Our target is the disintegrin domain of mouse ADAMTS5, a protease that cleaves the cartilage proteoglycan aggrecan, and we start from a minibinder of 93 residues. Every structure and binding effect here is inferred by computation, with nothing observed in the laboratory.

The target sequence: ELPGQTYDATQQCNLTFGPEYSVCPGMDVCARLWCAVVRQGQMVCLTKKLPAVEGTPCGKGRVCLQGKCVDKTKKKYYSTSS

The starting binder: NIEKKLKNLVWAFDLEGYAGPDFQGPKNSKANKEFFSSLSKKQQKIFKKIMKKYAKKIKKLKKKDLSHKETDKELSKLISEMQKEIVKELEKQ

Modelled complex:
């Protein structure tokens, strides 16, 4: 199981910067994890230049793999055995 | 007028280095793109310099052993100071 399946981008922001941080809107988290807080009615986004971890959800039916937001249905990147 | 425009921006800081190419804000931030593009090359240089200065201060704040609430207060103070400095320095141009 990929780590982003256990810790989504918001949880990664919570661990990195604190519980008041969430994911910055409009950012490609697979390229770089940006974490937001609102202060004085203004959004401030912080990053440590690291991408969201492998498997992080990044859109409808998509997860982060190798810095890219890719469709989960492509079996070469994500496989399940039963 | 500059002060008003600054209130519409998303402030992005890279804690591992300089305020890099992302100083123009999130991927879809029209306000950030328009503001930065409206500056002269000299003004752009000043803007980047001030953002870099405050990125260093914010990075140091993260290293302090402060509670999340204390860190949040200091971040807000630094953002306010940065915006005041930007207004002052850009109006000189």
């Amino acid at each position: 199981e990929l780590p982003g399946q256990t810790y989504d981008a918001t949880q990664q922001c919570n661990l990195t910067f604190g519980p008041e941080y969430s994911v910055c809107p409009g950012m490609d988290v697979c390229a770089r994890l940006w974490c937001a807080v609102v202060r004085q009615g203004q959004m401030v986004c912080l990053t440590k230049k690291l991408p969201a971890v492998e498997g992080t959800p990044c859109g409808k039916g998509r997860v982060c793999l190798q810095g890219k937001c890719v469709d989960k249905t492509k079996k070469k990147y994500y496989s399940t055995s039963s | 007028n500059i002060e008003k425009k600054l209130k519409n921006l998303v402030w992005a800081f890279d804690l591992e280095g300089y305020a890099g190419p992302d100083f123009q804000g999130p991927k879809n931030s029209k306000a950030n793109k328009e503001f930065f593009s409206s500056l002269s090359k000299k003004q752009q240089k000043i803007f980047k310099k001030i953002m870099k200065k405050y990125a260093k201060k914010i990075k140091k704040l993260k290293k302090k052993d402060l509670s999340h609430k204390e860190t949040d207060k200091e971040l807000s103070k630094l953002i306010s100071e940065m915006q005041k400095e930007i207004v002052k320095e850009l109006e000189k141009q």

Consider how the two sit together. A short binder strand, W11 to F13, pairs with a target strand through backbone hydrogen bonds to M43, C45 and T47. The following binder loop runs past target K48 and K49. Alongside, the binder's fourth helix lies across target F17, R39, Q42 and V44. This design is our running best until a candidate outranks it.

## Candidate 1: after the strand

We begin with D14→W, which ranks lower. The binder's loop aspartate rests against target T47 and K49, whereas the tryptophan variant cannot be placed reliably. A small acid plausibly suits this lysine-rich stretch better than a bulky ring does.

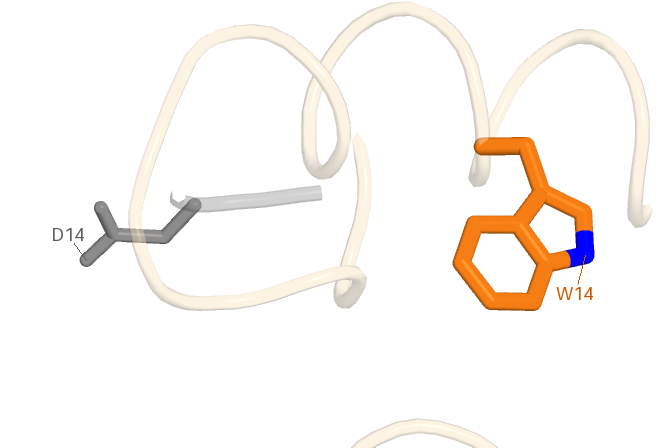
D14→W, with the old binder laid onto the new pose, the old side chain in gray and the new in orange; target residues, blue in other close-ups, are too distant to draw. Dashes in these pictures mark polar contacts in a single prediction; the text follows the consensus of the predictions, so the two can differ.

## Candidate 2: the loop leucine

For L15→H, the predicted effect is negative. The binder's leucine touches target F17 and L46 while its backbone bonds to T47. Histidine yields no dependable pose, so we can only infer that it substitutes poorly in this arrangement.

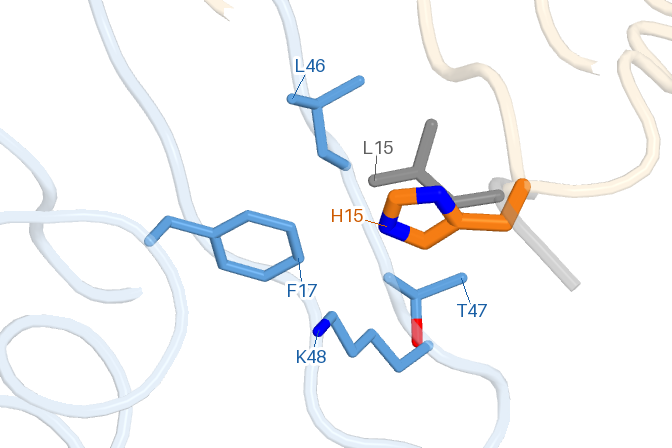
L15→H beside target F17, L46, T47 and K48.

## Candidate 3: valine in the strand

F13→V also ranks lower. The binder's phenylalanine covers target V44 and L46, and its backbone pairs with C45 and T47. With valine, the docking becomes uncertain. Valine is comfortable in strands, but probably too short to cover this hydrophobic surface.

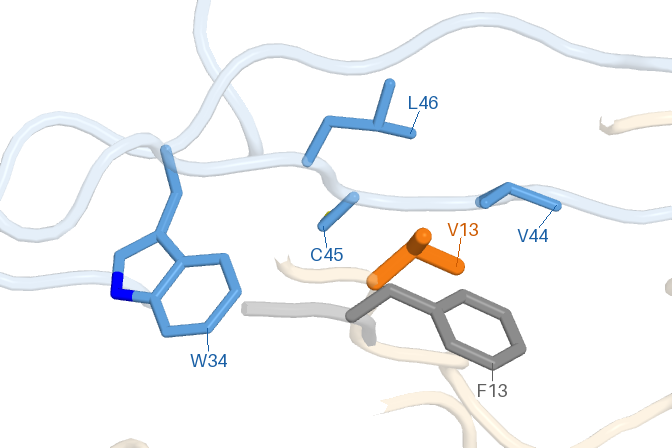
F13→V with target W34, V44, C45 and L46.

## Candidate 4: leucine in the strand

What about F13→L? It ranks lower too, again without a trustworthy pose. Leucine is longer than valine and still hydrophobic, which suggests that target V44 and L46 favor the broad face of a ring.

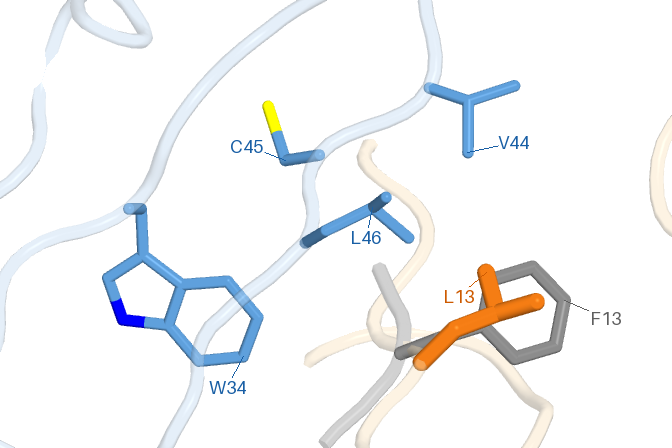
F13→L with target W34, V44, C45 and L46.

## Candidate 5: loop and helix together

The predicted effect of D14→E/I79→F is negative. Binder D14 lies against target T47 and K49, and binder I79, on the fourth helix, against target V44. Both substitutions keep the general chemistry while adding size. Crowding is possible, but without a reliable pose or separate tests we cannot say where.

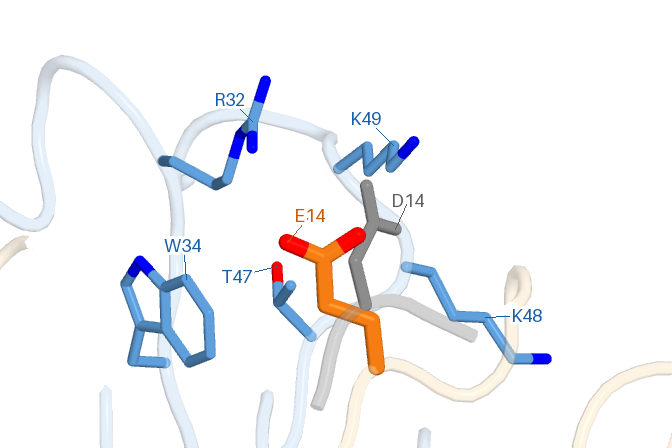
D14→E among target R32, W34, T47, K48 and K49.

## Candidate 6: strand and helix together

W11→F/T71→R ranks far higher and becomes the running best. On the binder strand, phenylalanine keeps the backbone pairing with target M43 and C45, trades a hydrogen bond to Q42 for packing, and gives up contact with V44. On the helix, threonine has no steady partner, but the longer arginine reaches target F17, lying against it and hydrogen bonding to its backbone.

The backbones of binder L6 and L9 also gain bonds to target Q42, perhaps because the smaller ring leaves room. We carry both substitutions forward without knowing how they share the gain.

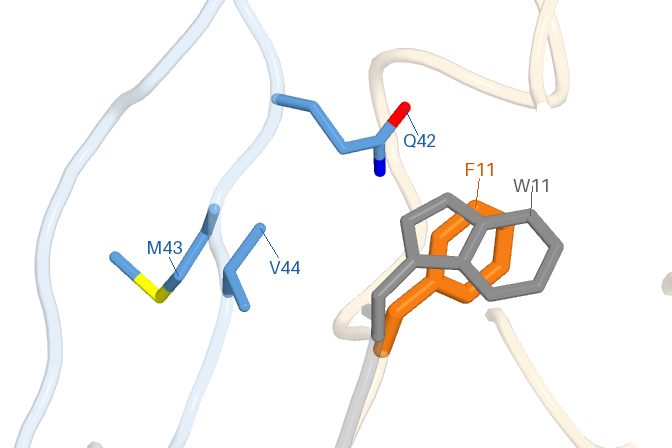
W11→F against target Q42, M43 and V44.

## Candidate 7: two helix serines

S76→K/S80→N ranks far lower. In the running best, binder S76 hydrogen bonds to target R39, and binder S80 touches target Q40. Lysine replaces the first bond with packing and brings a positive charge near the arginine. Asparagine adds a bond to target Q40, but binder I79 and Q83 lose their hold on that residue. Repulsion, crowding or both could be responsible.

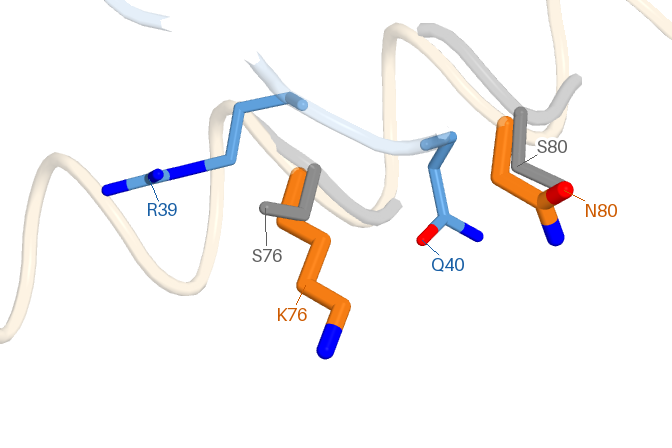
S76→K/S80→N facing target R39 and Q40.

## Candidate 8: the third helix

K62→L has a slightly positive predicted effect. The binder's lysine only grazes target K48, a like charge, while leucine settles against target L46. Extending the hydrophobic cover may explain the modest gain, although the binder loop shifts too, with E16 forming a salt bridge to target K49. L62 joins the running best.

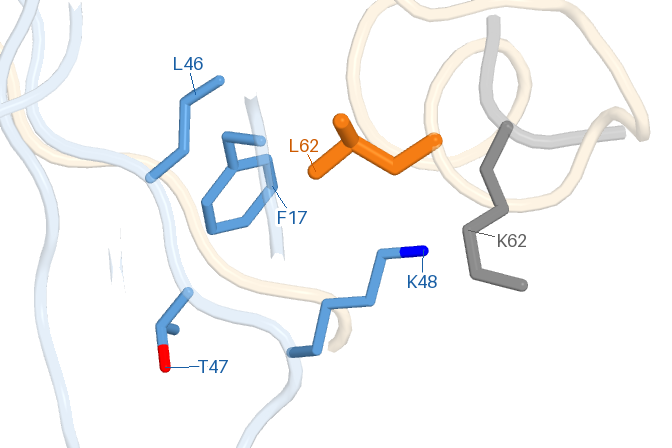
K62→L near target F17, L46, T47 and K48.

## Candidate 9: two rings exchanged

With F11→K/H68→S, the predicted effect is strongly negative. Lysine preserves the strand pairing and hydrogen bonds to target Q42, yet the bonds from binder L6 and L9 to that glutamine disappear. On the fourth helix, serine keeps histidine's bond to the backbone of target F17, but loses the bond to T16 and the packing against F17 and G18. Either site could account for the drop.

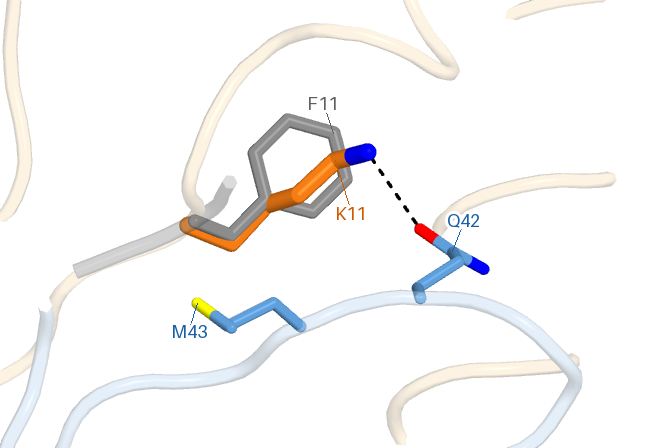
F11→K beside target Q42 and M43.

## Candidate 10: two added charges

L15→D/H68→K ranks about level with the running best, so we leave it aside. Binder L15 by now leans on target K49, and aspartate adds a salt bridge there, so this position need not always be hydrophobic. The new lysine still touches target F17 and bonds to the backbone of the target's own L15. Both substitutions may be tolerated, or their effects may cancel.

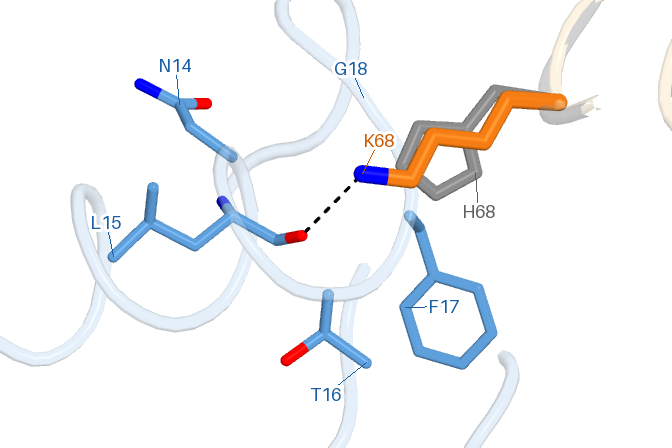
H68→K along target N14, L15, T16, F17 and G18.

## Candidate 11: in and before the strand

L9→Y/A12→L ranks slightly higher, and both enter the running best. Tyrosine makes the same backbone bond to target Q42 as before. At binder position 12, alanine touches target W34, while leucine reaches C45 as well, and neighboring binder F11 picks up target V44. Fuller hydrophobic packing is a reasonable explanation, though neither substitution is tested alone.

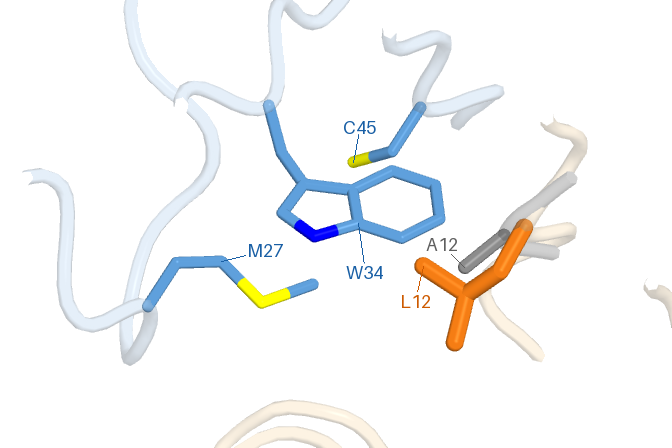
A12→L with target M27, W34 and C45.

## Candidate 12: two hydroxyls

F11→Y/K27→S ranks lower. Tyrosine retains the phenylalanine's contacts and adds a hydrogen bond to target Q42. Serine, on the second helix, adds bonds to the backbone of target G26 and M27. Meanwhile binder K7 and H68 lose bonds to target Q40 and T16, respectively. Remember that polar groups must shed water to pair up, so new hydrogen bonds need not bring a net gain.

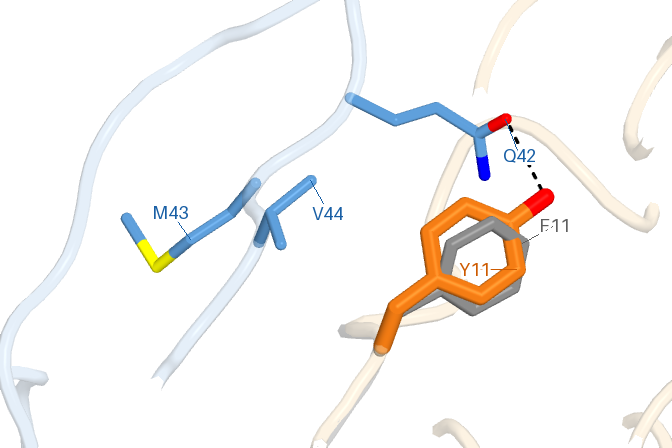
F11→Y against target Q42, M43 and V44.

## Candidate 13: a charge reversal

The predicted effect of R71→E is negative. Glutamate finds a salt bridge with target K48, but abandons the arginine's packing and hydrogen bond at target F17. Arginine can donate to a backbone carbonyl, and glutamate cannot. Because this substitution comes alone, it is good evidence that binder R71 contributes to the predicted binding.

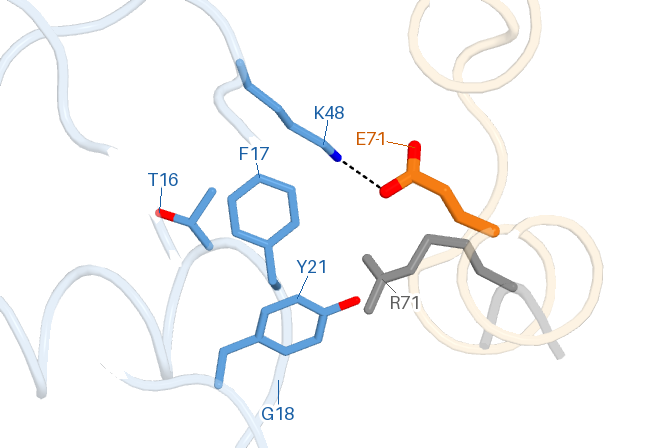
R71→E among target T16, F17, G18, Y21 and K48.

## Candidate 14: tryptophan on the helix

H68→W leaves the ranking essentially unchanged and is not kept. The binder's histidine bonds to the backbone of target T16 and F17. Tryptophan gives up those bonds and spreads over target L15, F17, G18 and P19. Wider packing seems to compensate for the lost polar contacts.

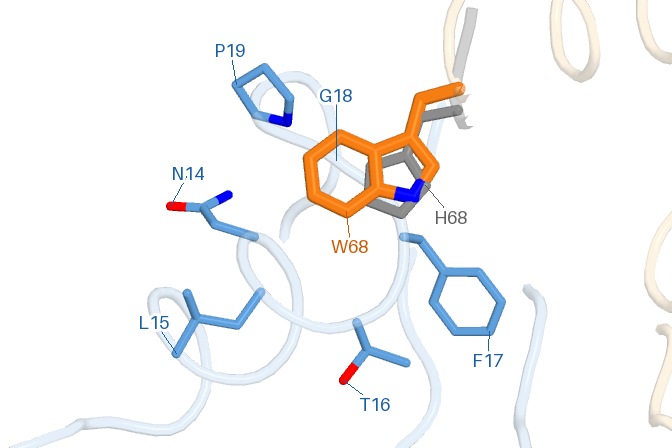
H68→W over the target stretch from N14 to P19.

## Candidate 15: strand and loop together

L12→R/E16→D is roughly neutral, and the running best stands. Arginine stays on target W34, plausibly because it too can lie against an aromatic face, but loses C45. In the loop, aspartate touches target K48 as well as K49. Small gains and losses may balance.

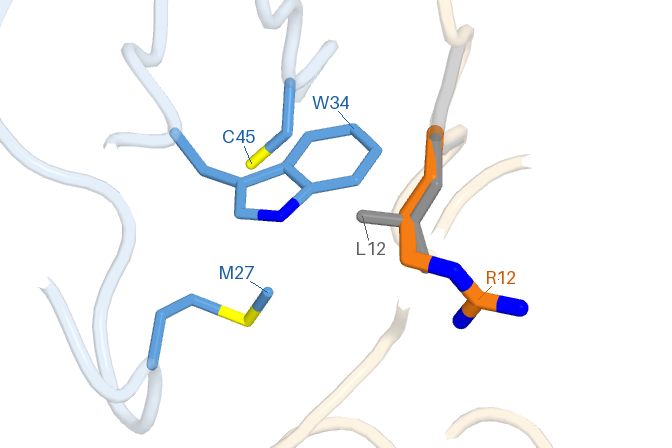
L12→R with target M27, W34 and C45.

## Candidate 16: a loop glutamine

Q24→D ranks about the same and is not carried forward. The binder's glutamine only brushes target M27 and W34, and aspartate makes no lasting contact, so there seems little at stake here.

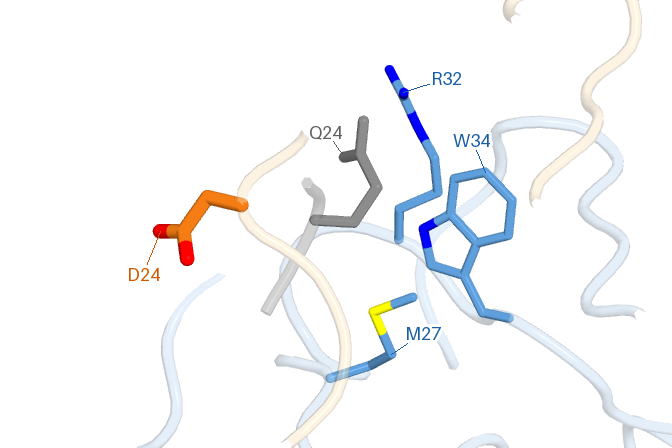
Q24→D near target M27, R32 and W34.

## Candidate 17: methionine and leucine

F13→M/R71→L ranks lower. On the binder strand, methionine keeps target L46 and the backbone bond to C45, but loses V44 and the bond to T47. On the helix, leucine hardly reaches target F17, and its side chain cannot hydrogen bond. Both losses echo the single substitutions at these positions, though we cannot separate them here.

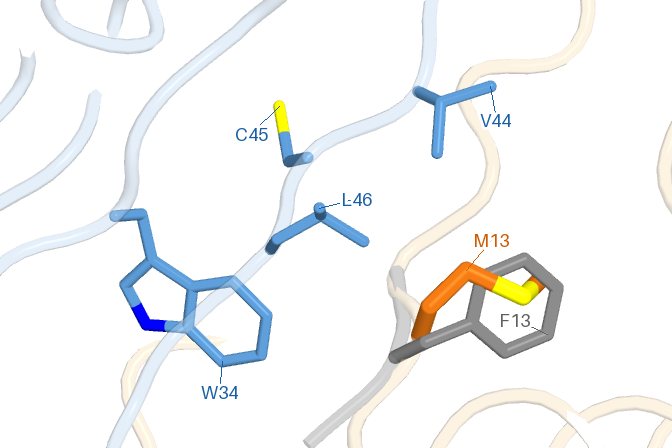
F13→M with target W34, V44, C45 and L46.

## Candidate 18: asparagine and tyrosine

For G25→N/S76→Y, the predicted effect is negative. The binder's loop glycine skims target M27, while asparagine bonds to the backbone of G26. Tyrosine reaches target E20 and V37 and lies against R39, but forfeits serine's hydrogen bond to that arginine. This loss may matter, as may the loss of glycine's flexibility; the contacts do not settle it.

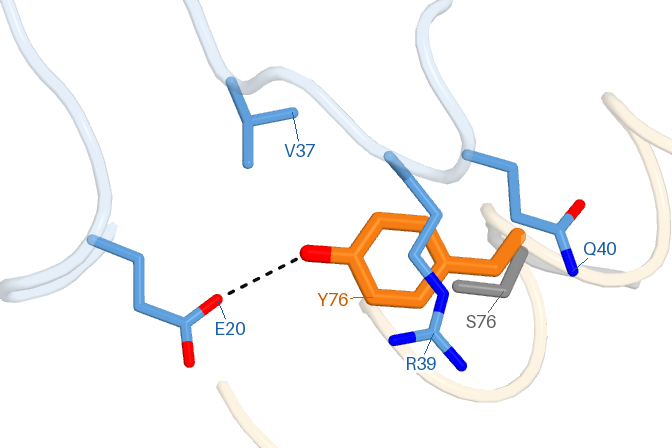
S76→Y among target E20, V37, R39 and Q40.

## What this target wants

The overall best is candidate 11, carrying L9→Y/W11→F/A12→L/K62→L/T71→R. It ranks far higher than the start, and its interface is predicted with moderate confidence.

Its sequence: NIEKKLKNYVFLFDLEGYAGPDFQGPKNSKANKEFFSSLSKKQQKIFKKIMKKYAKKIKKLLKKDLSHKERDKELSKLISEMQKEIVKELEKQ

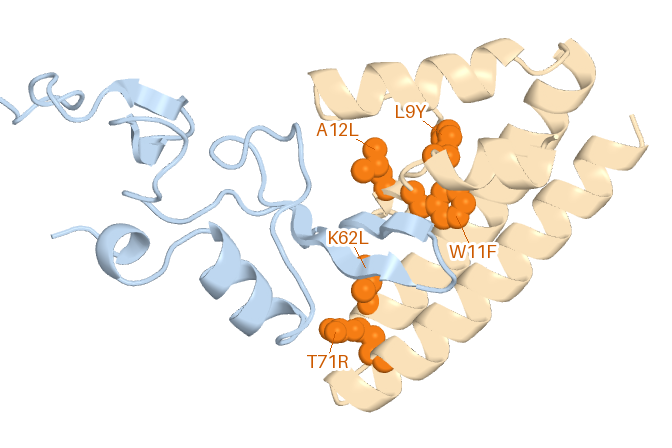
The whole final complex, with the target pale blue, the binder pale orange and side chains that differ from the start as orange spheres.

The predictions favor a binder strand paired with target M43, C45 and T47. On that strand they favor phenylalanine at 13, covering target V44 and L46, over valine or leucine. Phenylalanine at 11 and leucine at 12 also look suitable, though that evidence comes from paired substitutions. Leucine at binder position 62 adds a little against target L46.

On the binder's fourth helix, they favor arginine at 71 to reach the backbone of target F17, and a side chain at 68 large enough to lie against that same residue. Binder D72, S76, I79, S80 and Q83 hold the target surface around R39, Q40 and Q42, where the small serines appear preferable.

Finally, the predictions argue against enlarging binder D14, placing histidine at 15 or reversing the charge at 71. More tentatively, they discourage polar side chains at 11 and bulky ones at 76, even when these offer a new hydrogen bond.